# Side-chain chemistry at a nanobody interface with a Bacillus PqqD family protein

This site asks a binder to satisfy several kinds of chemistry at once. Hydrophobic side chains lie between a short strand and neighbouring helices, the strand offers backbone hydrogen bonds, and charged groups line the rim. The target is a PqqD family protein from Bacillus, possibly a single domain of it, and the binder is a 119-residue nanobody. All structures and binding outcomes here are computed predictions, not experimental measurements.

Target sequence: MTKYIRNPFVNSRVINNKFYISNHKQGYELNEVSKEIWVLLKNPTSINDITHYIIEEFDGDKDEISKDIEDFIIQLHSKELVDKV

Starting nanobody: QVQLQESGGGLVQSGGSLRLSCAASRNVSKFRELGWYRQAPGNQRELVASIIRFGFKIYVDSVKGRFTISRDIAENTVYLQMNSLNPEDTAVYYCKGTLGTSGLIYDYWGKGTQVTVSS

Predicted structure:
């Protein structure tokens, strides 16, 4: 089962009560939900584990939410914010 | 077919503020990525700020802390609040939306709105 972990070289900061992460090219502001996902990714985490954590915070179809999470993690990987393990 | 329409551009003095709006013909929560690019004369079009799924917001370093991207699902609109503007922010600002998944991506662009910052 494919797992993802956040890139150890990505830095984080709180500026004016907003949570930011950054790499050498761009800055990223996370809201409460995306911050929760970021925290989960401190350890190797599967799409299924992320989905289980997030589904309780959303109304909607589990399969659609799982697809959206997978695509989101793929976007983070393409931006070098997370690694496959 | 997705339509994106920008508004809110104009002339502003250095240090001033503007708010850009982009009205979408489709639910803004369904976009894979929705946000703003800009192009100054003689330059390539560059990312300014965008929102991807789950409220993850992206900013280029030159605007971080000065610009804020947000969206209003009920109005199907994405906004760019631009504060502390300087002449280097002068550009045509484009709304860009991306639909689809990693297997098949569709990009949509607005026509652009001019932002001019005088010194």
């Amino acid at each position: 089962m494919t797992k993802y972990i956040r890139n150890p070289f990505v830095n984080s900061r709180v500026i004016n009560n907003k949570f930011y992460i950054s790499n050498h090219k761009q800055g990223y502001e996370l809201n409460e939900v995306s911050k929760e996902i970021w925290v989960l990714l401190k350890n190797p985490t599967s799409i299924n584990d992320i989905t289980h954590y997030i589904i309780e915070e959303f109304d909607g179809d589990k399969d659609e939410i799982s697809k959206d999470i997978e695509d989101f993690i793929i976007q983070l990987h393409s931006k070098e914010l997370v690694d496959k393990v | 077919q997705v339509q994106l329409q920008e508004s809110g551009g104009g002339l502003v003095q250095s240090g001033g503020s503007l708010r850009l709006s982009c009205a979408a013909s489709r639910n803004v929560s369904k976009f894979r990525e929705l946000g703003w690019y800009r192009q100054a004369p003689g330059n390539q079009r560059e990312l300014v700020a965008s929102i991807i799924r789950f409220g993850f917001k992206i900013y280029v370093d030159s605007v971080k802390g000065r610009f804020t991207i947000s969206r209003d699902i009920a109005e199907n609109t994405v906004y760019l609040q631009m504060n502390s503007l300087n002449p280097e922010d002068t550009a045509v600002y484009y709304c860009k939306g991306t639909l689809g998944t990693s297997g098949l991506i569709y990009d949509y662009w607005g026509k652009g709105t001019q932002v001019t910052v005088s010194s």

Numbering is sequential along each chain and follows no antibody scheme. The nanobody's CDR2 runs along the target's strand, Gln26 to Glu29, and reaches the helix spanning Asp68 to Lys79, which CDR1 and CDR3 also touch. Each variant makes swaps in the nanobody and is compared with the template, the best design so far.

## 1. I52L and G100D

The predicted binding call for I52L with G100D is a loss. In the template, CDR2's Ile52 packs against the target's Phe72 and Gln75, while CDR3's Gly100 only grazes the target's Asp71. The variant cannot be placed reliably, so its contacts are unknown. A carboxylate near Asp71 could be repelled, although this pair alone cannot assign blame. The starting design remains the template.

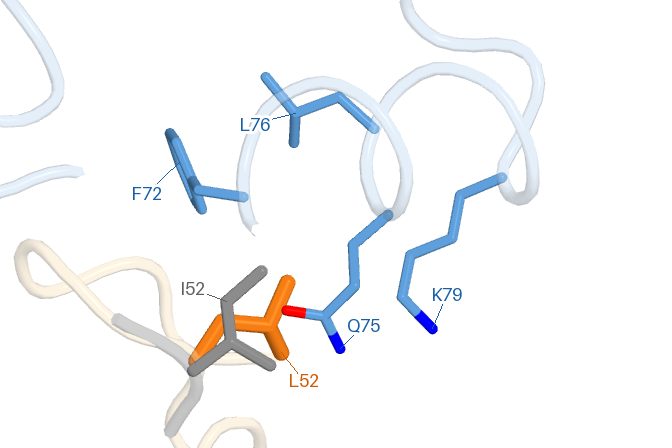
I52L is shown with the old side chain in gray, the new one in orange, and the target's Phe72, Gln75, Leu76 and Lys79 in blue. In every panel, a dashed line is a polar contact in that particular model; the text goes by what most predictions agree on, which may be fewer bonds.

## 2. R32P and Y59Q

Introduce R32P and Y59Q, and the model returns a large decline in binding. The template's Arg32, in CDR1, lies against the target's Asp71 and Gln75 and forms a salt bridge with the former. Its Tyr59, in CDR2, pairs backbone to backbone with the target's Gly27. No dependable pose emerges for the variant. Proline removes a charge and constrains the loop, either of which might hurt, but the glutamine may contribute too. Both swaps are dropped.

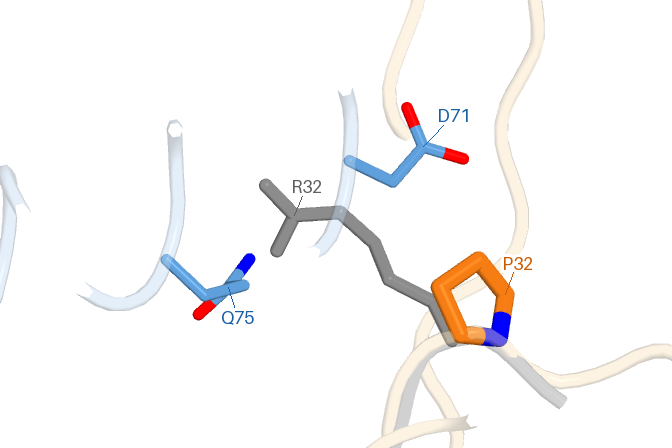
R32P is shown beside the target's Asp71 and Gln75.

## 3. K57Y and Y59W

If K57Y and Y59W were made, predicted binding would be essentially untouched. These CDR2 positions keep their backbone hydrogen bonds to the target's Glu29 and Gly27, respectively. Packing against Glu29 passes from Lys57 to Trp59, and the nanobody's Gly55 gains backbone bonds to the target's Asn31 and Ser34. Strand pairing uses main-chain atoms, which may explain the tolerance. The template is unchanged.

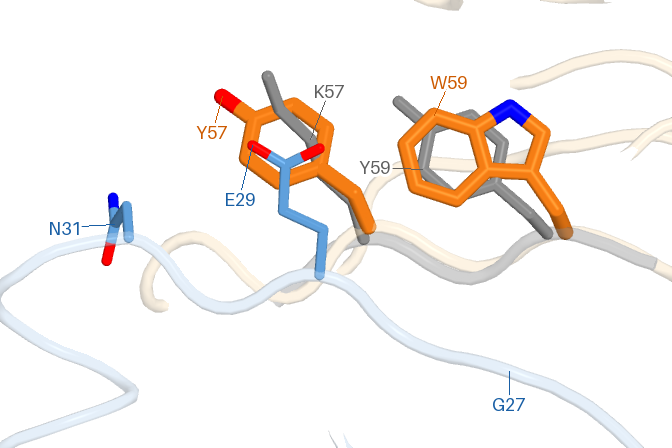
K57Y and Y59W are shown with the target's Gly27, Glu29 and Asn31.

## 4. R53W

For R53W, the computed binding call is a large loss. Arg53 in CDR2 rests on the target's Asp68 and forms a salt bridge with it, whereas the tryptophan variant finds no credible placement. The swap both removes a charge and puts a broad, rigid ring against the helix, and this result cannot separate the two effects. Arg53 stays.

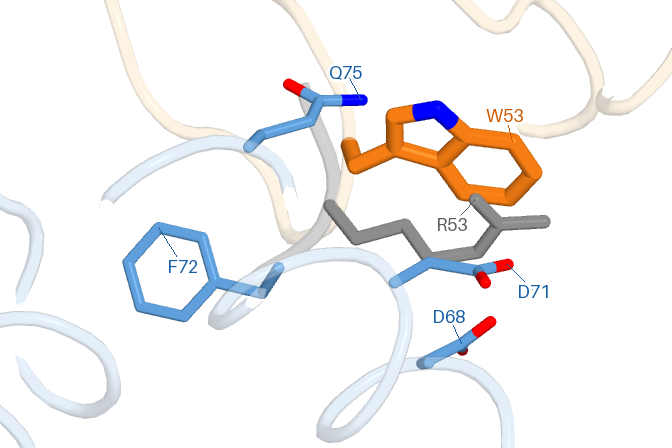
R53W is shown with the target's Asp68, Asp71, Phe72 and Gln75.

## 5. I52L and G100K

Introduce I52L with G100K, and the prediction is an improvement in binding. Leu52 keeps the isoleucine's contacts with the target's Phe72 and Gln75 and also reaches Lys79. Lys100 packs against the target's Asp71 and forms a salt bridge that glycine could not offer. Elsewhere, the nanobody's Ser102 loses its backbone bond to Asp71, and its Lys64 leaves the target's Tyr20.

This variant differs from the first only in having lysine instead of aspartate at position 100, which suggests that charge complementarity with Asp71 matters. The leucine's own contribution is unresolved. Both swaps enter the template.

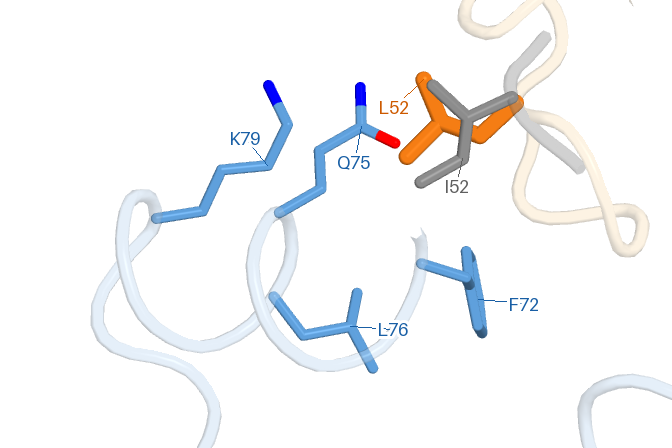
I52L is shown against the target's Phe72, Gln75, Leu76 and Lys79.

## 6. F54Y and G55M

If F54Y and G55M were made, binding would probably be severely compromised. The template's Phe54 sits among the target's Ile37, Phe58, Asp68, Ile69 and Phe72, and its Gly55 skims the target's Glu29, Leu30, Asn31 and Ser34. The variant's position is too uncertain to yield contacts. A hydroxyl may be costly in that largely nonpolar pocket, and methionine may crowd a place where glycine fits. Neither is kept.

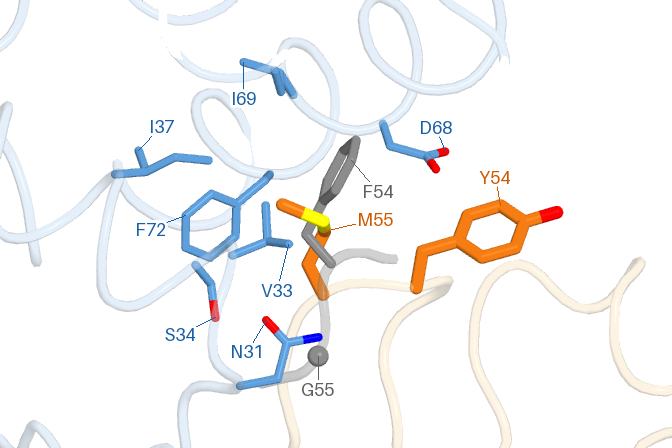
F54Y and G55M are shown with target residues including Asn31, Ser34, Ile37, Ile69 and Phe72.

## 7. I58V

The modelled binding call for I58V is no appreciable change. Valine, like isoleucine, packs against Gln26 and Tyr28 on the target's strand, so the missing carbon appears dispensable. Nearby, the nanobody's Phe54 gains packing with the target's Val33 and a backbone bond to Ser34, while its Phe56 leaves the target's Leu81. The template retains Ile58.

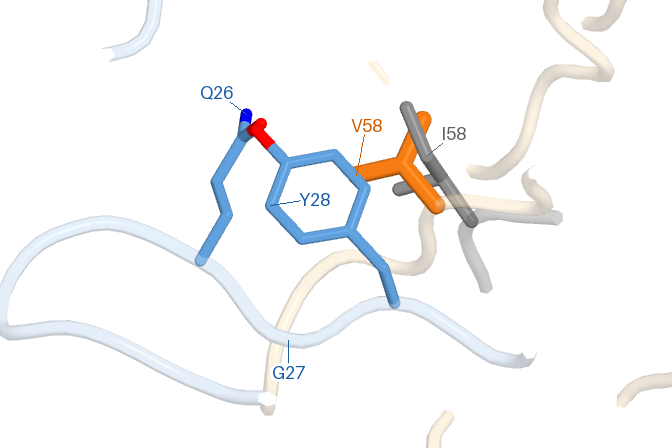
I58V is shown beside the target's Gln26, Gly27 and Tyr28.

## 8. F56V

Introduce F56V, and a large improvement in binding is predicted. Phe56 in CDR2 touches the target's Ile21, Tyr28, Leu30, Ser34, Phe72, Leu76 and Leu81, whereas valine keeps only Tyr28, Leu30 and Phe72. The nanobody's Phe54 gains a backbone bond to the target's Asn31, and its Leu52 loses contact with Phe72.

Touching more residues need not mean fitting better. The ring may be too bulky for the space between strand and helix, and a β-branched valine also suits an extended backbone. Val56 joins the template.

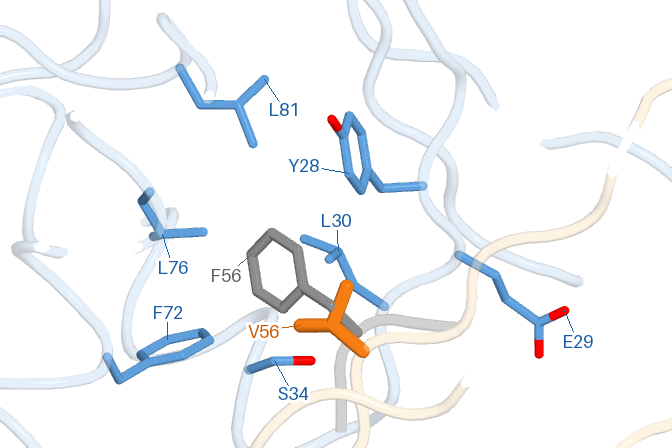
F56V is shown among target residues including Tyr28, Leu30, Phe72 and Leu76.

## 9. R32Q and I58L

If R32Q and I58L were made, binding would be expected to suffer badly. Gln32 gives up arginine's packing and its salt bridge with the target's Asp71, leaving a backbone bond to Gln75. Leu58 preserves the packing against the target's Gln26 and Tyr28. Among other shifts, the nanobody's Glu33 gains a salt bridge with the target's Lys79, and its Arg53 stops packing on Asp68. Position 32 changes more and is the likelier cause. The template stands.

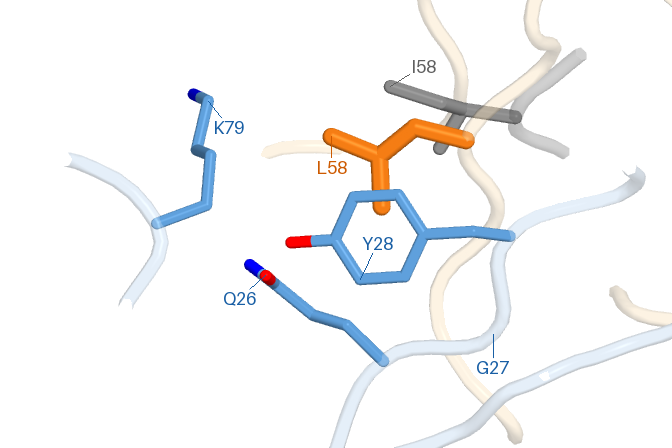
I58L is shown with the target's Gln26, Gly27, Tyr28 and Lys79.

## 10. R53F

The predicted binding call for R53F is a large loss. In the present template, Arg53 packs against the target's Asp68 and Phe72 and forms salt bridges with Asp68 and Asp71. Phenylalanine merely rests on Asp71, while the nanobody's Leu52 loses the target's Gln75. As with tryptophan, an aromatic ring seems to surrender the ionic contacts without packing well enough to compensate. The swap is set aside.

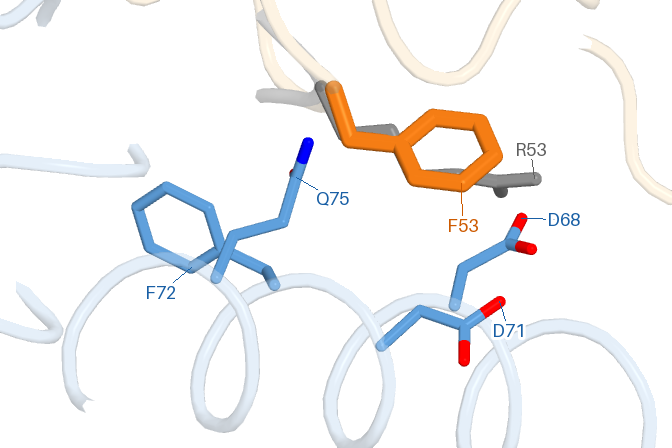
R53F is shown with the target's Asp68, Asp71, Phe72 and Gln75.

## 11. R32Q

Introduce R32Q alone, and computed binding declines steeply. Again, the salt bridge to the target's Asp71 and the packing on Asp71 and Gln75 give way to a backbone bond with Gln75. This swap is therefore enough to account for the ninth variant's result without I58L. A shorter, neutral amide apparently cannot replace arginine beside this acidic helix, and Arg32 is retained.

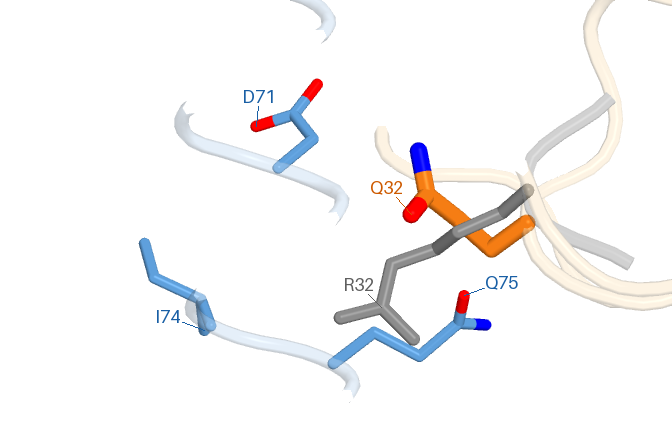
R32Q is shown beside the target's Asp71, Ile74 and Gln75.

## 12. R53L and I58L

If R53L and I58L were made, binding would probably be improved. Leu53 forfeits arginine's salt bridges but packs against the target's Asp71, Phe72 and Gln75, with a backbone bond to Gln75. Leu58 keeps the contacts with the target's Gln26 and Tyr28.

The surroundings also adjust. The nanobody's Glu33 pairs with the target's Lys79, Leu52 reaches Tyr28, and Tyr59 trades a backbone bond to Gln26 for one to Gly27. The nanobody's Arg32 no longer packs on Asp71.

Position 53 evidently can do without a charge, and leucine may fit the helix where aromatic rings do not. Neither swap is tested alone, however, so the credit belongs to the pair. Both pass into the template.

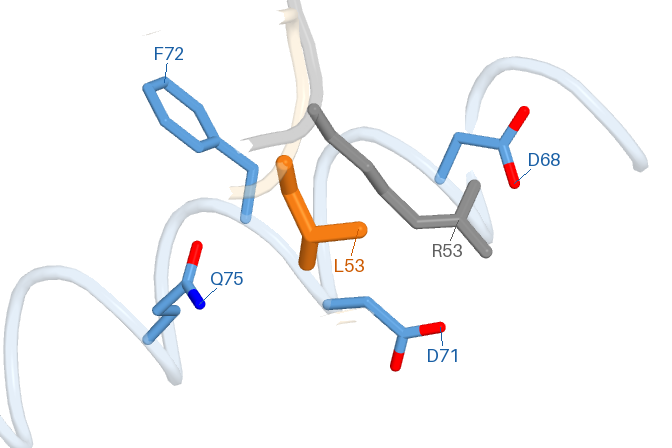
R53L is shown with the target's Asp68, Asp71, Phe72 and Gln75.

## 13. L58H

For L58H, the binding call is a predicted loss. Histidine keeps leucine's packing on the target's Gln26 and Tyr28 and adds a hydrogen bond to Gln26. The nanobody's Leu52 gains contact with the target's Lys79, but its Glu33 loses the salt bridge to that lysine. The new hydrogen bond may not repay the cost of shielding a polar ring from water. Leu58 remains.

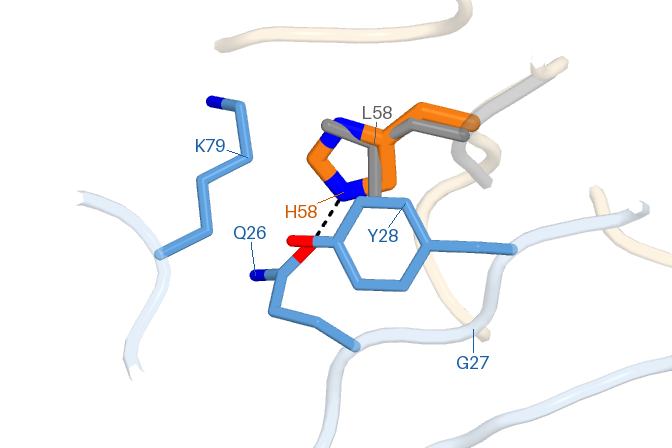
L58H is shown with the target's Gln26, Gly27, Tyr28 and Lys79.

## 14. G55P and L58Y

Introduce G55P and L58Y, and the forecast is a sharp decline in binding. The template's Gly55 only brushes the target's Asn31, and its Leu58 lies on Gln26 and Tyr28. The variant has no trustworthy pose. Proline could distort the CDR2 turn and tyrosine could crowd the strand, but their effects cannot be separated. Neither is carried forward.

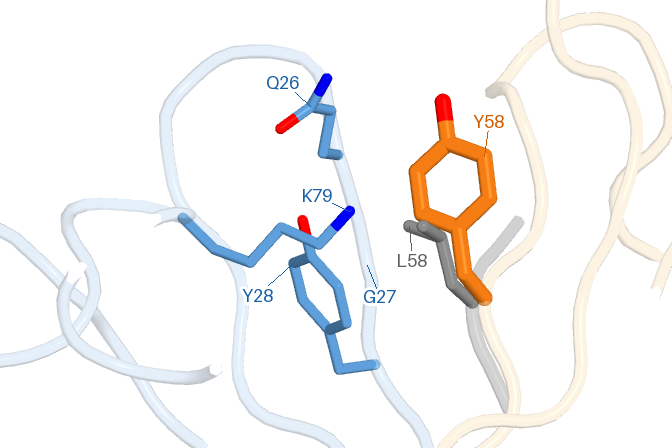
L58Y is shown beside the target's Gln26, Gly27, Tyr28 and Lys79.

## 15. Y59N

If Y59N were made, modelled binding would be compromised. Asparagine preserves tyrosine's backbone bond to the target's Gly27, and the nanobody's Phe54 even gains contact with the target's Ile37. The contacts do not explain the loss. An aromatic side chain may help hold this segment in its extended shape, which would also fit the earlier tolerance of tryptophan. The template keeps Tyr59.

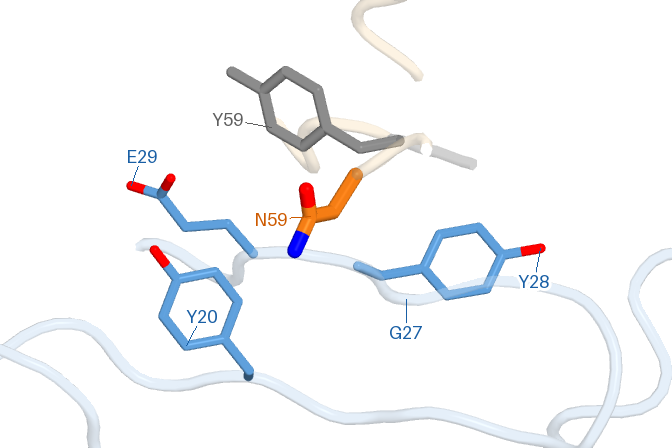
Y59N is shown with the target's Tyr20, Gly27, Tyr28 and Glu29.

## 16. F54Y and L58N

The computed binding call for F54Y with L58N is a large loss. Tyr54 keeps the backbone bond to the target's Asn31 and the packing on Val33, Asp68, Ile69 and Phe72, but loses the target's Phe58. The nanobody's Asn58 still touches the target's Tyr28 and exchanges packing on Gln26 for a hydrogen bond. Both swaps add polarity where nonpolar groups sat, so either could be responsible. Both are discarded.

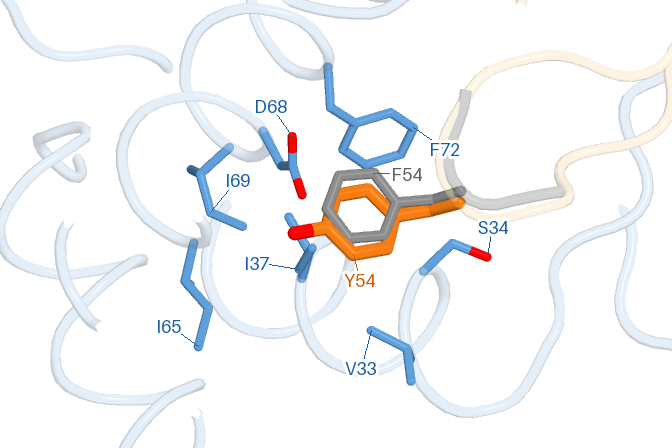
F54Y is shown among target residues including Val33, Asp68, Ile69 and Phe72.

## 17. F54I

Introduce F54I, and the expected result is a decline in binding. Isoleucine retains the backbone bond to the target's Asn31 and the contact with Phe72, and it picks up Ser34, but it loses the target's Val33, Phe58, Asp68 and Ile69. Hydrophobicity alone seems insufficient, probably because the shorter side chain cannot fill this pocket. Phe54 is retained.

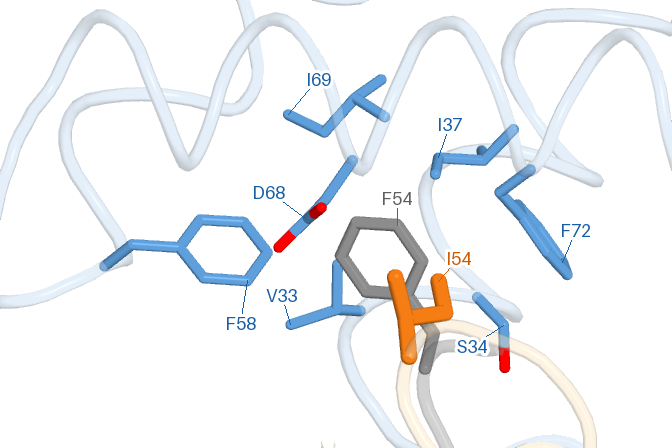
F54I is shown among target residues including Val33, Ser34, Phe58, Ile69 and Phe72.

## What the target asks of a binder

The best design overall is the twelfth variant, which carries I52L, R53L, F56V, I58L and G100K. Its interface is modelled with confidence, and its predicted binding is far better than that of the starting nanobody.

Final nanobody: QVQLQESGGGLVQSGGSLRLSCAASRNVSKFRELGWYRQAPGNQRELVASILLFGVKLYVDSVKGRFTISRDIAENTVYLQMNSLNPEDTAVYYCKGTLKTSGLIYDYWGKGTQVTVSS

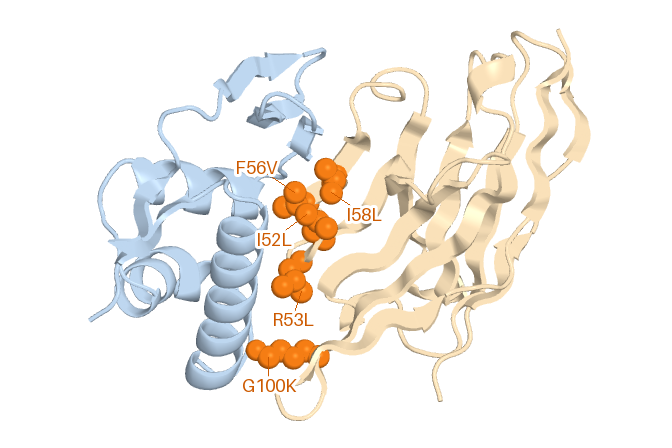
The whole final complex is shown with the target in pale blue, the nanobody in pale orange, and the side chains that differ from the start as orange spheres.

The predictions favor a hydrophobic CDR2 with side chains sized to each position. Nanobody position 54 prefers phenylalanine, reaching the target's Val33, Phe58, Ile69 and Phe72, while position 56 prefers a compact valine against Tyr28, Leu30 and Phe72. Leucines at 52 and 53 suit the helix around the target's Gln75, though each arrives with a second swap. Position 58 accepts aliphatic side chains over the target's Gln26 and Tyr28. Positions 57 and 59 pair with the target's strand through their backbones, with an aromatic residue favored at 59.

At the rim, the models favor Lys100 opposite the target's Asp71, and the final pose pairs the nanobody's Glu33 with the target's Lys79. Arg32 is worth keeping given the cost of replacing it in earlier templates, although it finishes with only a backbone bond to the target's Gln75.

The same predictions argue against aromatic rings at nanobody positions 53 and 56, a shortened side chain at 54, histidine at 58 and asparagine at 59. Aspartate at 100, tyrosine at 54, asparagine or tyrosine at 58, and replacements for Gly55 also look unfavorable, but that evidence comes only from paired swaps.